The starting design is a nanobody (VHH) modelled against a DUF4440 domain-containing protein from Pseudomonadota. All structures and binding effects described here are computed, and none has been measured.

Target sequence: MSFSGAFTDLNARFTETVNGHDPHRWAALFSEDAVLIPAGEPSVTGRAGIETWAEGAMKIWNHLEIHDGGSCSTEGDVVWEQGTWTGNINVPDAKETMDISGNFLLVAEKEGSALRIKAHTWSVNPPN

Starting nanobody: QVQLVESGGALVQPGGSLRLSCAASGFTLNYPFMRWYRQAPGKEREWVAYIIELLRHISYEDSVKGRFTISRDDARNTVYLQMNSLKPEDTAVYYCAKANSLFAPGGWDSWGQGTQVTVSS

Structure prediction before any mutation:
């Protein structure tokens, strides 16, 4: 299995906008009608709703890394990738941080030479 | 649709114990972020304890650590706060809260009406 250059660029922009705490630029990676499916939470529909969700989320996330460890498809207009991630979050109110990790699935559509996220979901591994 | 109903508040003497309950209904999330807050007269609401099931994580505010214990009974859809060694400064209305998002908390929290705890001789 190999990681395509198009997904390499998308993953880099994804992590850059999360780690740069820029909800608007992060949400712009999604298509207008995209769906976000956060682990253990209700889905969020549409780029505007995803941006609003991200305004809260980026107060929590300190650092995110995406790791190529899965598979992808780059044929056709709708493409996908899966992999793993690691991150560090602020625990709300407690002034603590936690290291967390999980898996993700990302479905994108080709828009010219770029990818736009249509659907994104992730899971969280149990601690220890 | 989501309802949180706190109960168990009472008048107790210093050094006493109480167990608060927060009965939850109307939500279907598998990973609730459940919290207890309290508000003393004339003060801002402050957090007391929380449990994040998805992360198997429990945390307490420093002034209650070692005295208070948060727990869950999933069969009863209820969160508890066991309060031991109560002090007059624990006097407050205690609120149970549910966050709708672990990764984006604060925007869509649900709150109960509160239960009064009074610690006085």

Numbering is sequential along each chain. In the binder's CDR3, Phe103 sits among target Trp53, Trp61, Trp122 and Val124, while binder residues 101–103 hydrogen-bond to target Glu41. CDR2 spans target Val91, Glu96, Met98 and the C-terminal prolines. CDR1 and nearby framework residues meet the target loop around Pro92 and Asp93.

## Candidate 1: L54H+N100P

L54H+N100P ranks about level with the starting design, which remains the incumbent. His54 gives up target Ala39 but hydrogen-bonds to the backbone of target Val124. Pro100 makes no steady contact, and CDR3 loses its backbone bonds to target Glu41, so gains and losses may cancel.

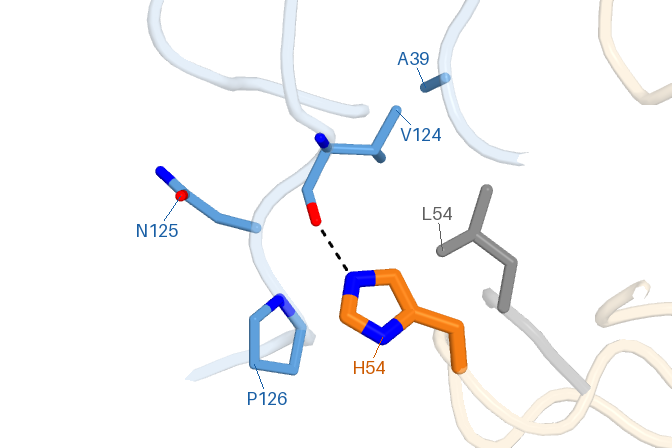
L54H is shown with the old side chain in gray, the new one in orange and target Ala39, Val124, Asn125 and Pro126 in blue. The close-ups each come from a single predicted structure, whose polar contacts are dashed; the text goes by what most predictions agree on, which may be fewer bonds.

## Candidate 2: Y31H+R56H

Y31H+R56H leaves predicted binding essentially unchanged and is not kept. His31 only grazes target Gly40, where tyrosine rested, and His56 retains target Pro127 but not Pro126. Neither diminished contact appears critical.

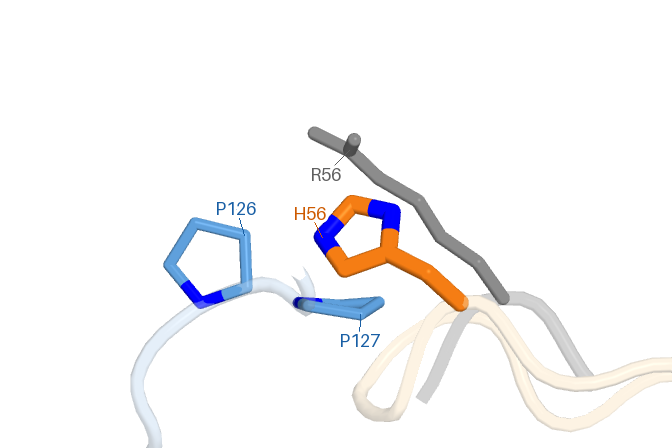
R56H is shown beside target Pro126 and Pro127.

## Candidate 3: F33D+S101M

The predicted effect of F33D+S101M is neutral, so the incumbent stays. Asp33 loses the ring's contact with target Pro92, and Met101 lacks serine's hydrogen bond to target Glu41. The contacts do not explain why these losses are tolerated.

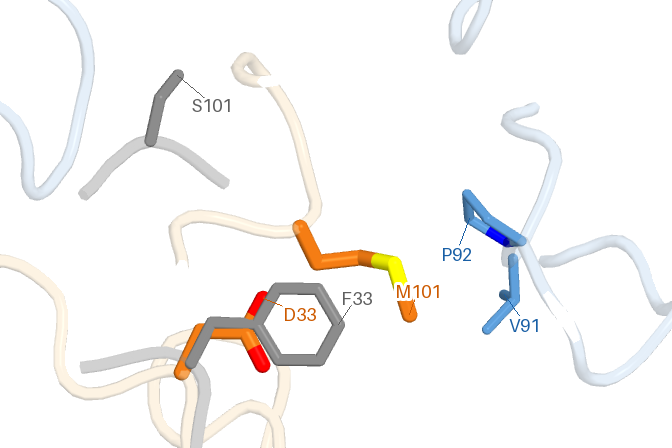
S101M and F33D appear near target Val91 and Pro92, with the old binder laid onto the new pose.

## Candidate 4: L102I+F103W

L102I+F103W comes out far ahead in the prediction and becomes the incumbent. Ile102 keeps leucine's backbone bond to target Glu41. Trp103 loses its own bond there, but retains phenylalanine's hydrophobic partners, adds contacts with target Pro38, Ala39, Glu41 and Ile100, and hydrogen-bonds to the Ala39 backbone. The larger indole, with its NH donor, plausibly fills this aromatic pocket better, although the paired change does not isolate it.

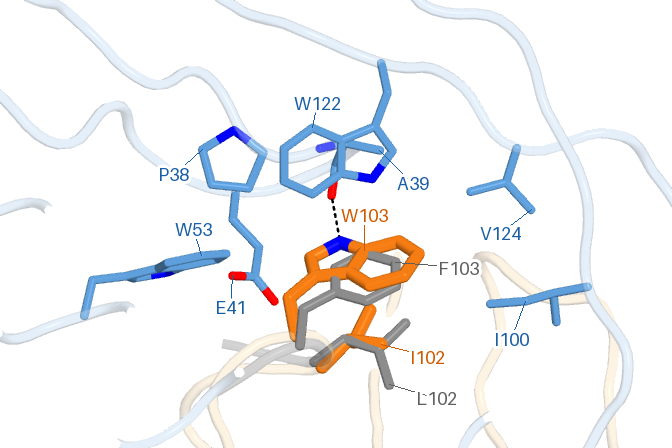
F103W and L102I are shown with target Pro38, Ala39, Glu41, Trp53, Ile100, Trp122 and Val124.

## Candidate 5: Y31M+H57R

With Y31M+H57R, predicted binding is stronger, and both mutations are carried forward. Met31 gives up tyrosine's contact with target Gly40. Arg57 lies against target Met98, as histidine did, and adds a salt bridge to target Glu96. Pairing a long cationic side chain with this acidic loop is a likely contributor, though neither mutation is tested alone.

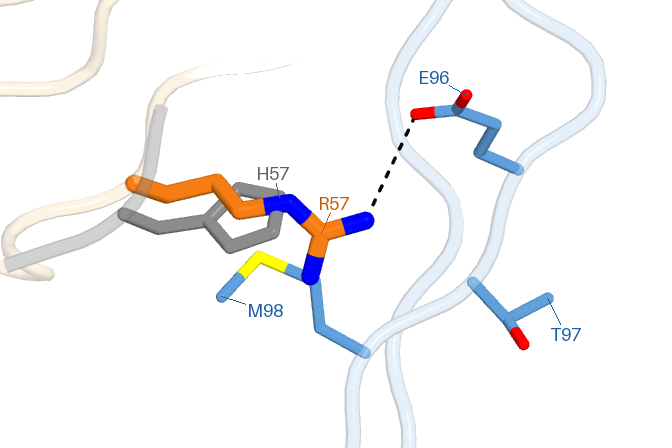
H57R is shown beside target Glu96, Thr97 and Met98.

## Candidate 6: L55W+R57K

L55W+R57K ranks worse than the incumbent and is dropped. Trp55 adds target Ile89 and Ile100 to leucine's contacts, while Lys57 keeps target Met98 but loses the Glu96 salt bridge. Positive charge alone may be insufficient without arginine's reach and geometry, or the bulkier Trp55 may carry its own cost.

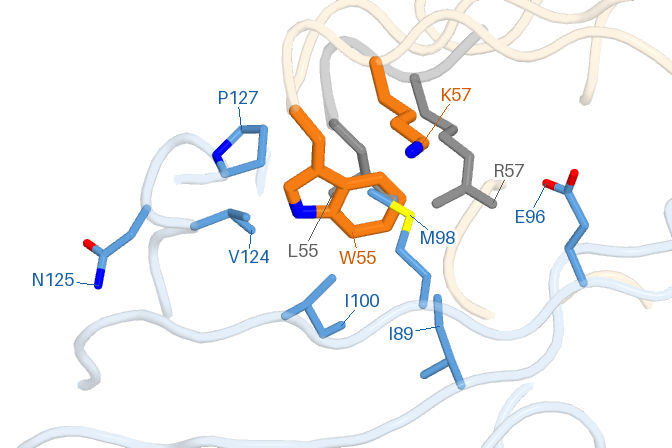
L55W and R57K appear among target Ile89, Glu96, Met98, Ile100 and Val124.

## Candidate 7: R35F+S59Y

R35F+S59Y has a negative predicted effect and is set aside. Binder position 35 is marginal to the interface with either residue. Tyr59 trades serine's hydrogen bond to target Glu96 for contact with Met98, and binder Tyr50 and Arg57 also lose their bonds to Glu96. Disruption of this polar network probably outweighs the added packing.

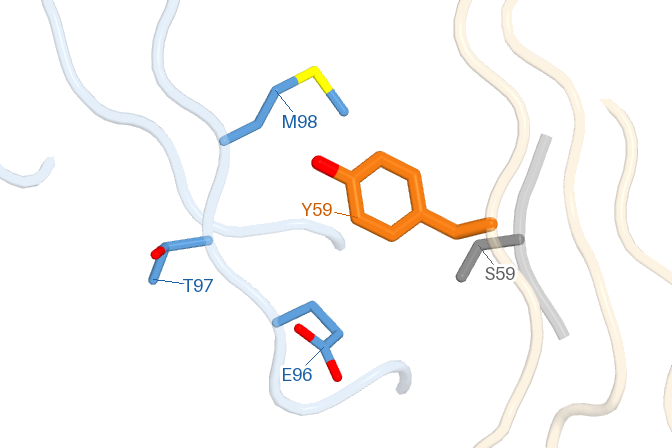
S59Y is shown with target Glu96, Thr97 and Met98.

## Candidate 8: R56Y+I102G

R56Y+I102G comes out behind in the prediction, leaving the incumbent in place. Tyr56 keeps target Pro126 and Pro127 and adds Asn125, while Gly102 preserves the backbone bond to target Glu41. The contacts offer no clear cause, though glycine may make CDR3 too flexible.

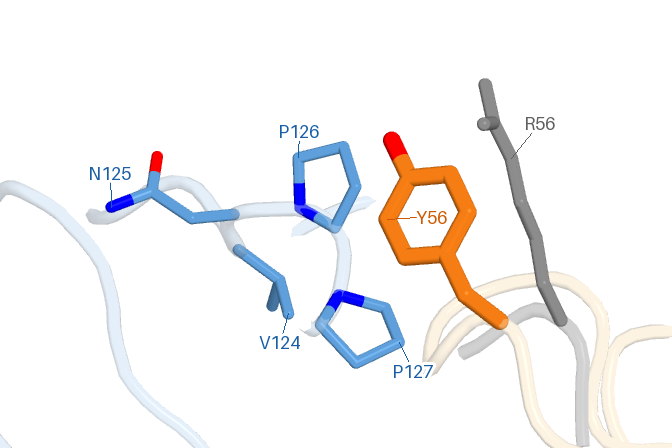
R56Y appears alongside target Val124 through Pro127.

## Candidate 9: S59I+I102L

S59I+I102L ranks about the same as the incumbent and is not adopted. Ile59 exchanges the hydrogen bond to target Glu96 for nonpolar contacts with Val91 and Met98, which may compensate. Binder Tyr50 also releases Glu96, but the Arg57 salt bridge survives. Leu102 keeps the backbone bond to target Glu41, suggesting that either leucine or isoleucine serves.

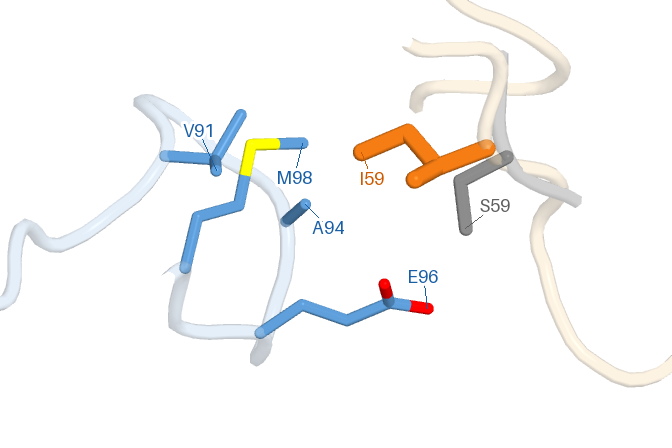
S59I is shown with target Val91, Ala94, Glu96 and Met98.

## Candidate 10: R56W+A104L

For R56W+A104L the prediction is roughly a tie, and the incumbent stands. Trp56 extends from the target's terminal prolines to Val124 and Asn125, while Leu104 touches the same target helix residues as alanine. Binder Trp103 loses target Pro38 and Trp53, so the extra bulk may merely redistribute contact.

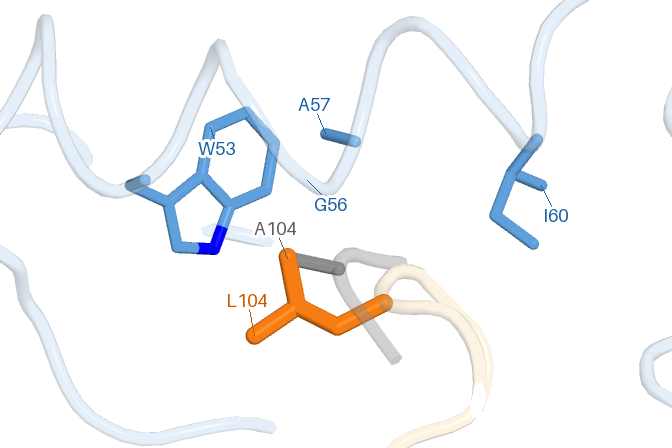
A104L is shown against target Trp53, Gly56, Ala57 and Ile60.

## Candidate 11: F33E+I102P

F33E+I102P gives weaker predicted binding and is discarded. Glu33 loses target Pro92, and Pro102, having no backbone NH, cannot donate the bond to target Glu41. Similar losses are tolerated in candidate 3, so proline may also distort the loop: binder Trp103 and Ala104 lose target Pro38 and Ala57, respectively.

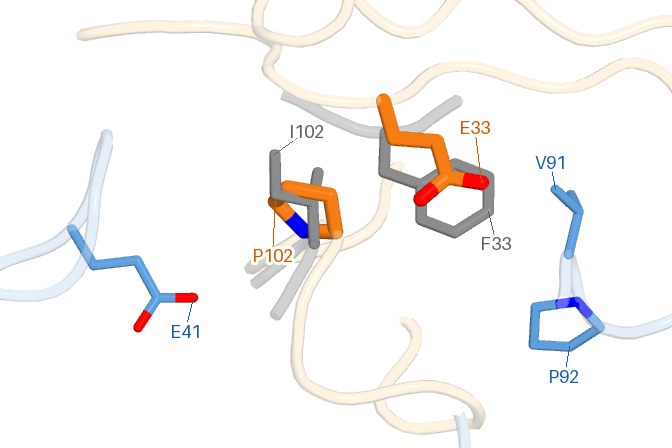
I102P and F33E appear with target Glu41, Val91 and Pro92.

## Candidate 12: F33I+W103F

F33I+W103F ranks far worse and is not kept. Ile33 no longer reaches target Pro92. Phe103 regains a backbone bond to target Glu41 but loses target Pro38, Ile100 and the Ala39 hydrogen bond. Because candidate 3 tolerates losing binder Phe33, the smaller ring at 103 is the likelier cause.

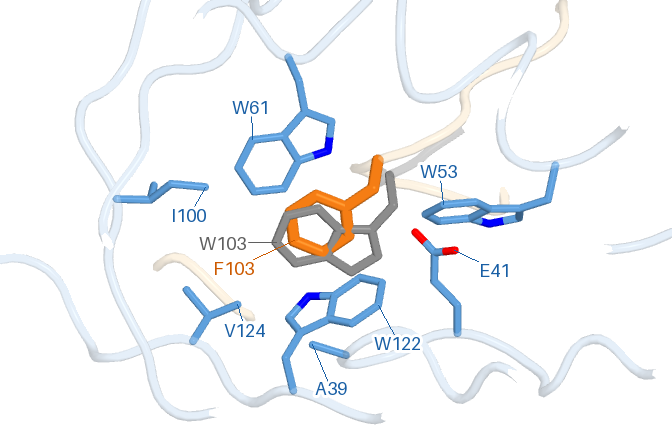
W103F is shown among target Ala39, Glu41, Trp53, Trp61, Ile100, Trp122 and Val124.

## Candidate 13: L54H+P105A

The predicted effect of L54H+P105A is negative, so the incumbent holds. His54 keeps target Ala39 and adds Val124. Ala105 retains target Ile60 and exchanges Pro92 for Lys59 and a backbone bond to Gly56, while its CDR3 neighbours lose some packing. Since His54 also occurs in a neutral candidate, the loss of proline's rigidity may matter more.

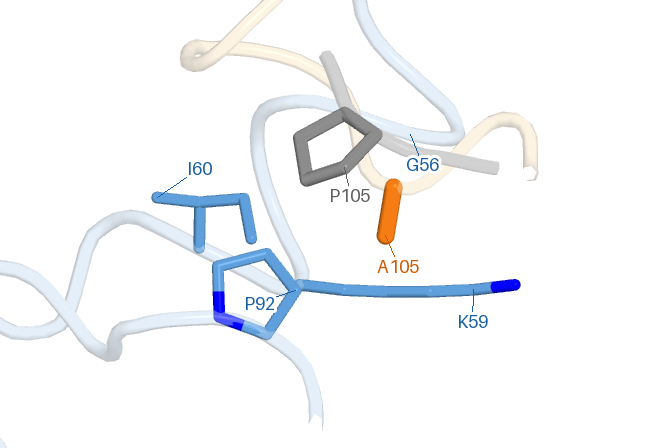
P105A is shown with target Gly56, Lys59, Ile60 and Pro92.

## Candidate 14: S101T+W103F

S101T+W103F falls behind the incumbent in the prediction and is dropped. Thr101 preserves serine's hydrogen bond to target Glu41, whereas Phe103 retains only target Trp61 and Val124 from tryptophan's contacts. This again points to an underfilled pocket.

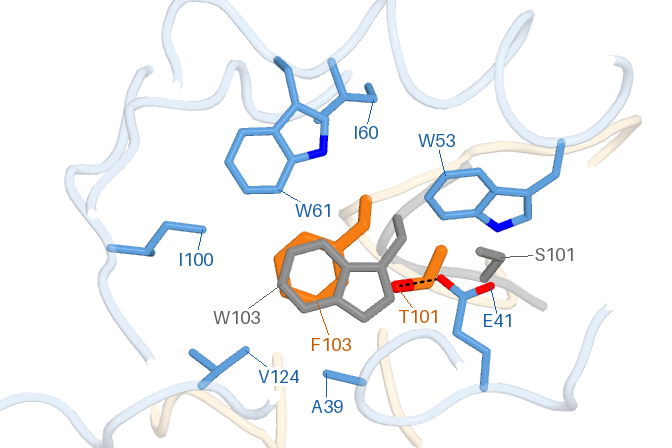
W103F and S101T appear with target Ala39, Glu41, Trp53, Trp61 and Val124.

## Candidate 15: Y50G+L54P

With Y50G+L54P, predicted binding is weaker, and neither mutation is retained. Gly50 removes a ring that covered target Val91 and Ala94 and a hydroxyl that bonded to Glu96. Pro54 loses leucine's contact with target Ala39. Either loss, or an altered CDR2 backbone, could account for the result.

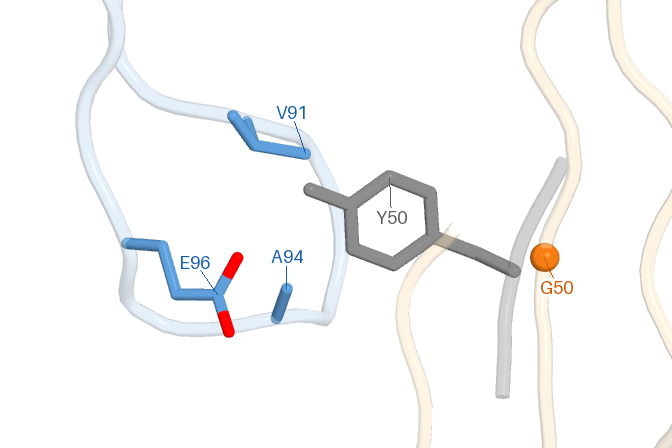
Y50G is shown beside target Val91, Ala94 and Glu96.

## Candidate 16: L55I+W103S

L55I+W103S ranks far worse and is rejected. No reliable bound arrangement is predicted, so the new contacts are unknown. In the incumbent, Leu55 touches target Met98 and Val124, and Trp103 occupies the aromatic pocket. A small polar serine would presumably leave that pocket empty, though Ile55 may contribute too.

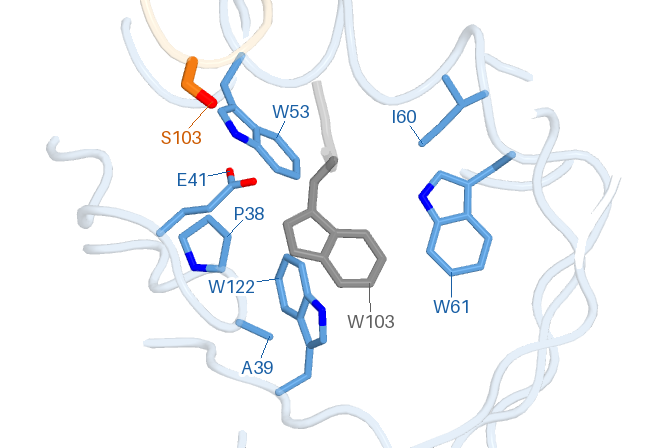
W103S appears near target Pro38, Ala39, Trp53, Trp61 and Trp122, with the variant laid onto the earlier design's pose.

## Final design

The best design is candidate 5, carrying Y31M+H57R+L102I+F103W. It ranks far better than the start, and its interface is predicted with moderate confidence.

Final nanobody: QVQLVESGGALVQPGGSLRLSCAASGFTLNMPFMRWYRQAPGKEREWVAYIIELLRRISYEDSVKGRFTISRDDARNTVYLQMNSLKPEDTAVYYCAKANSIWAPGGWDSWGQGTQVTVSS

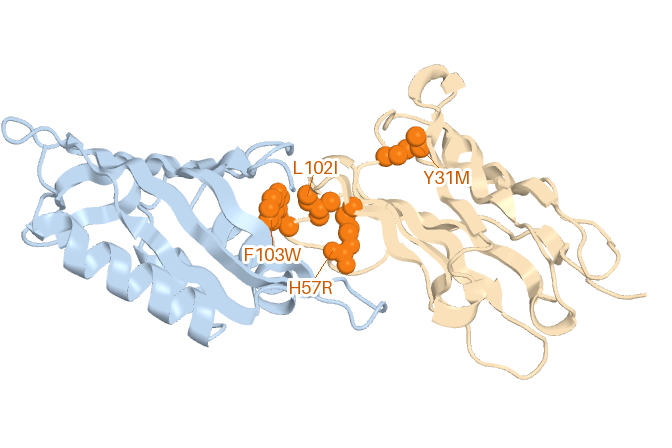
The final complex shows the target in pale blue and the binder in pale orange, with side chains that differ from the start as orange spheres.

## What the predictions favor

Above all, the predictions favor tryptophan at binder position 103, filling the pocket lined by target Trp53, Trp61 and Trp122 and bonding to the Ala39 backbone. Around it, they favor isoleucine or leucine at 102, with a backbone NH available to target Glu41, and proline at 105. In CDR2, they favor arginine at 57 paired with target Glu96, supported by binder Tyr50 and by serine or isoleucine at 59. Binder positions 31 and 56 appear more permissive.

Because all mutations come in pairs, these assignments are inferences. On that basis, the changes to avoid are a smaller residue at 103, glycine or proline at 102, removal of the Tyr50 or Pro105 rings, and substitutions that break the salt bridge to target Glu96.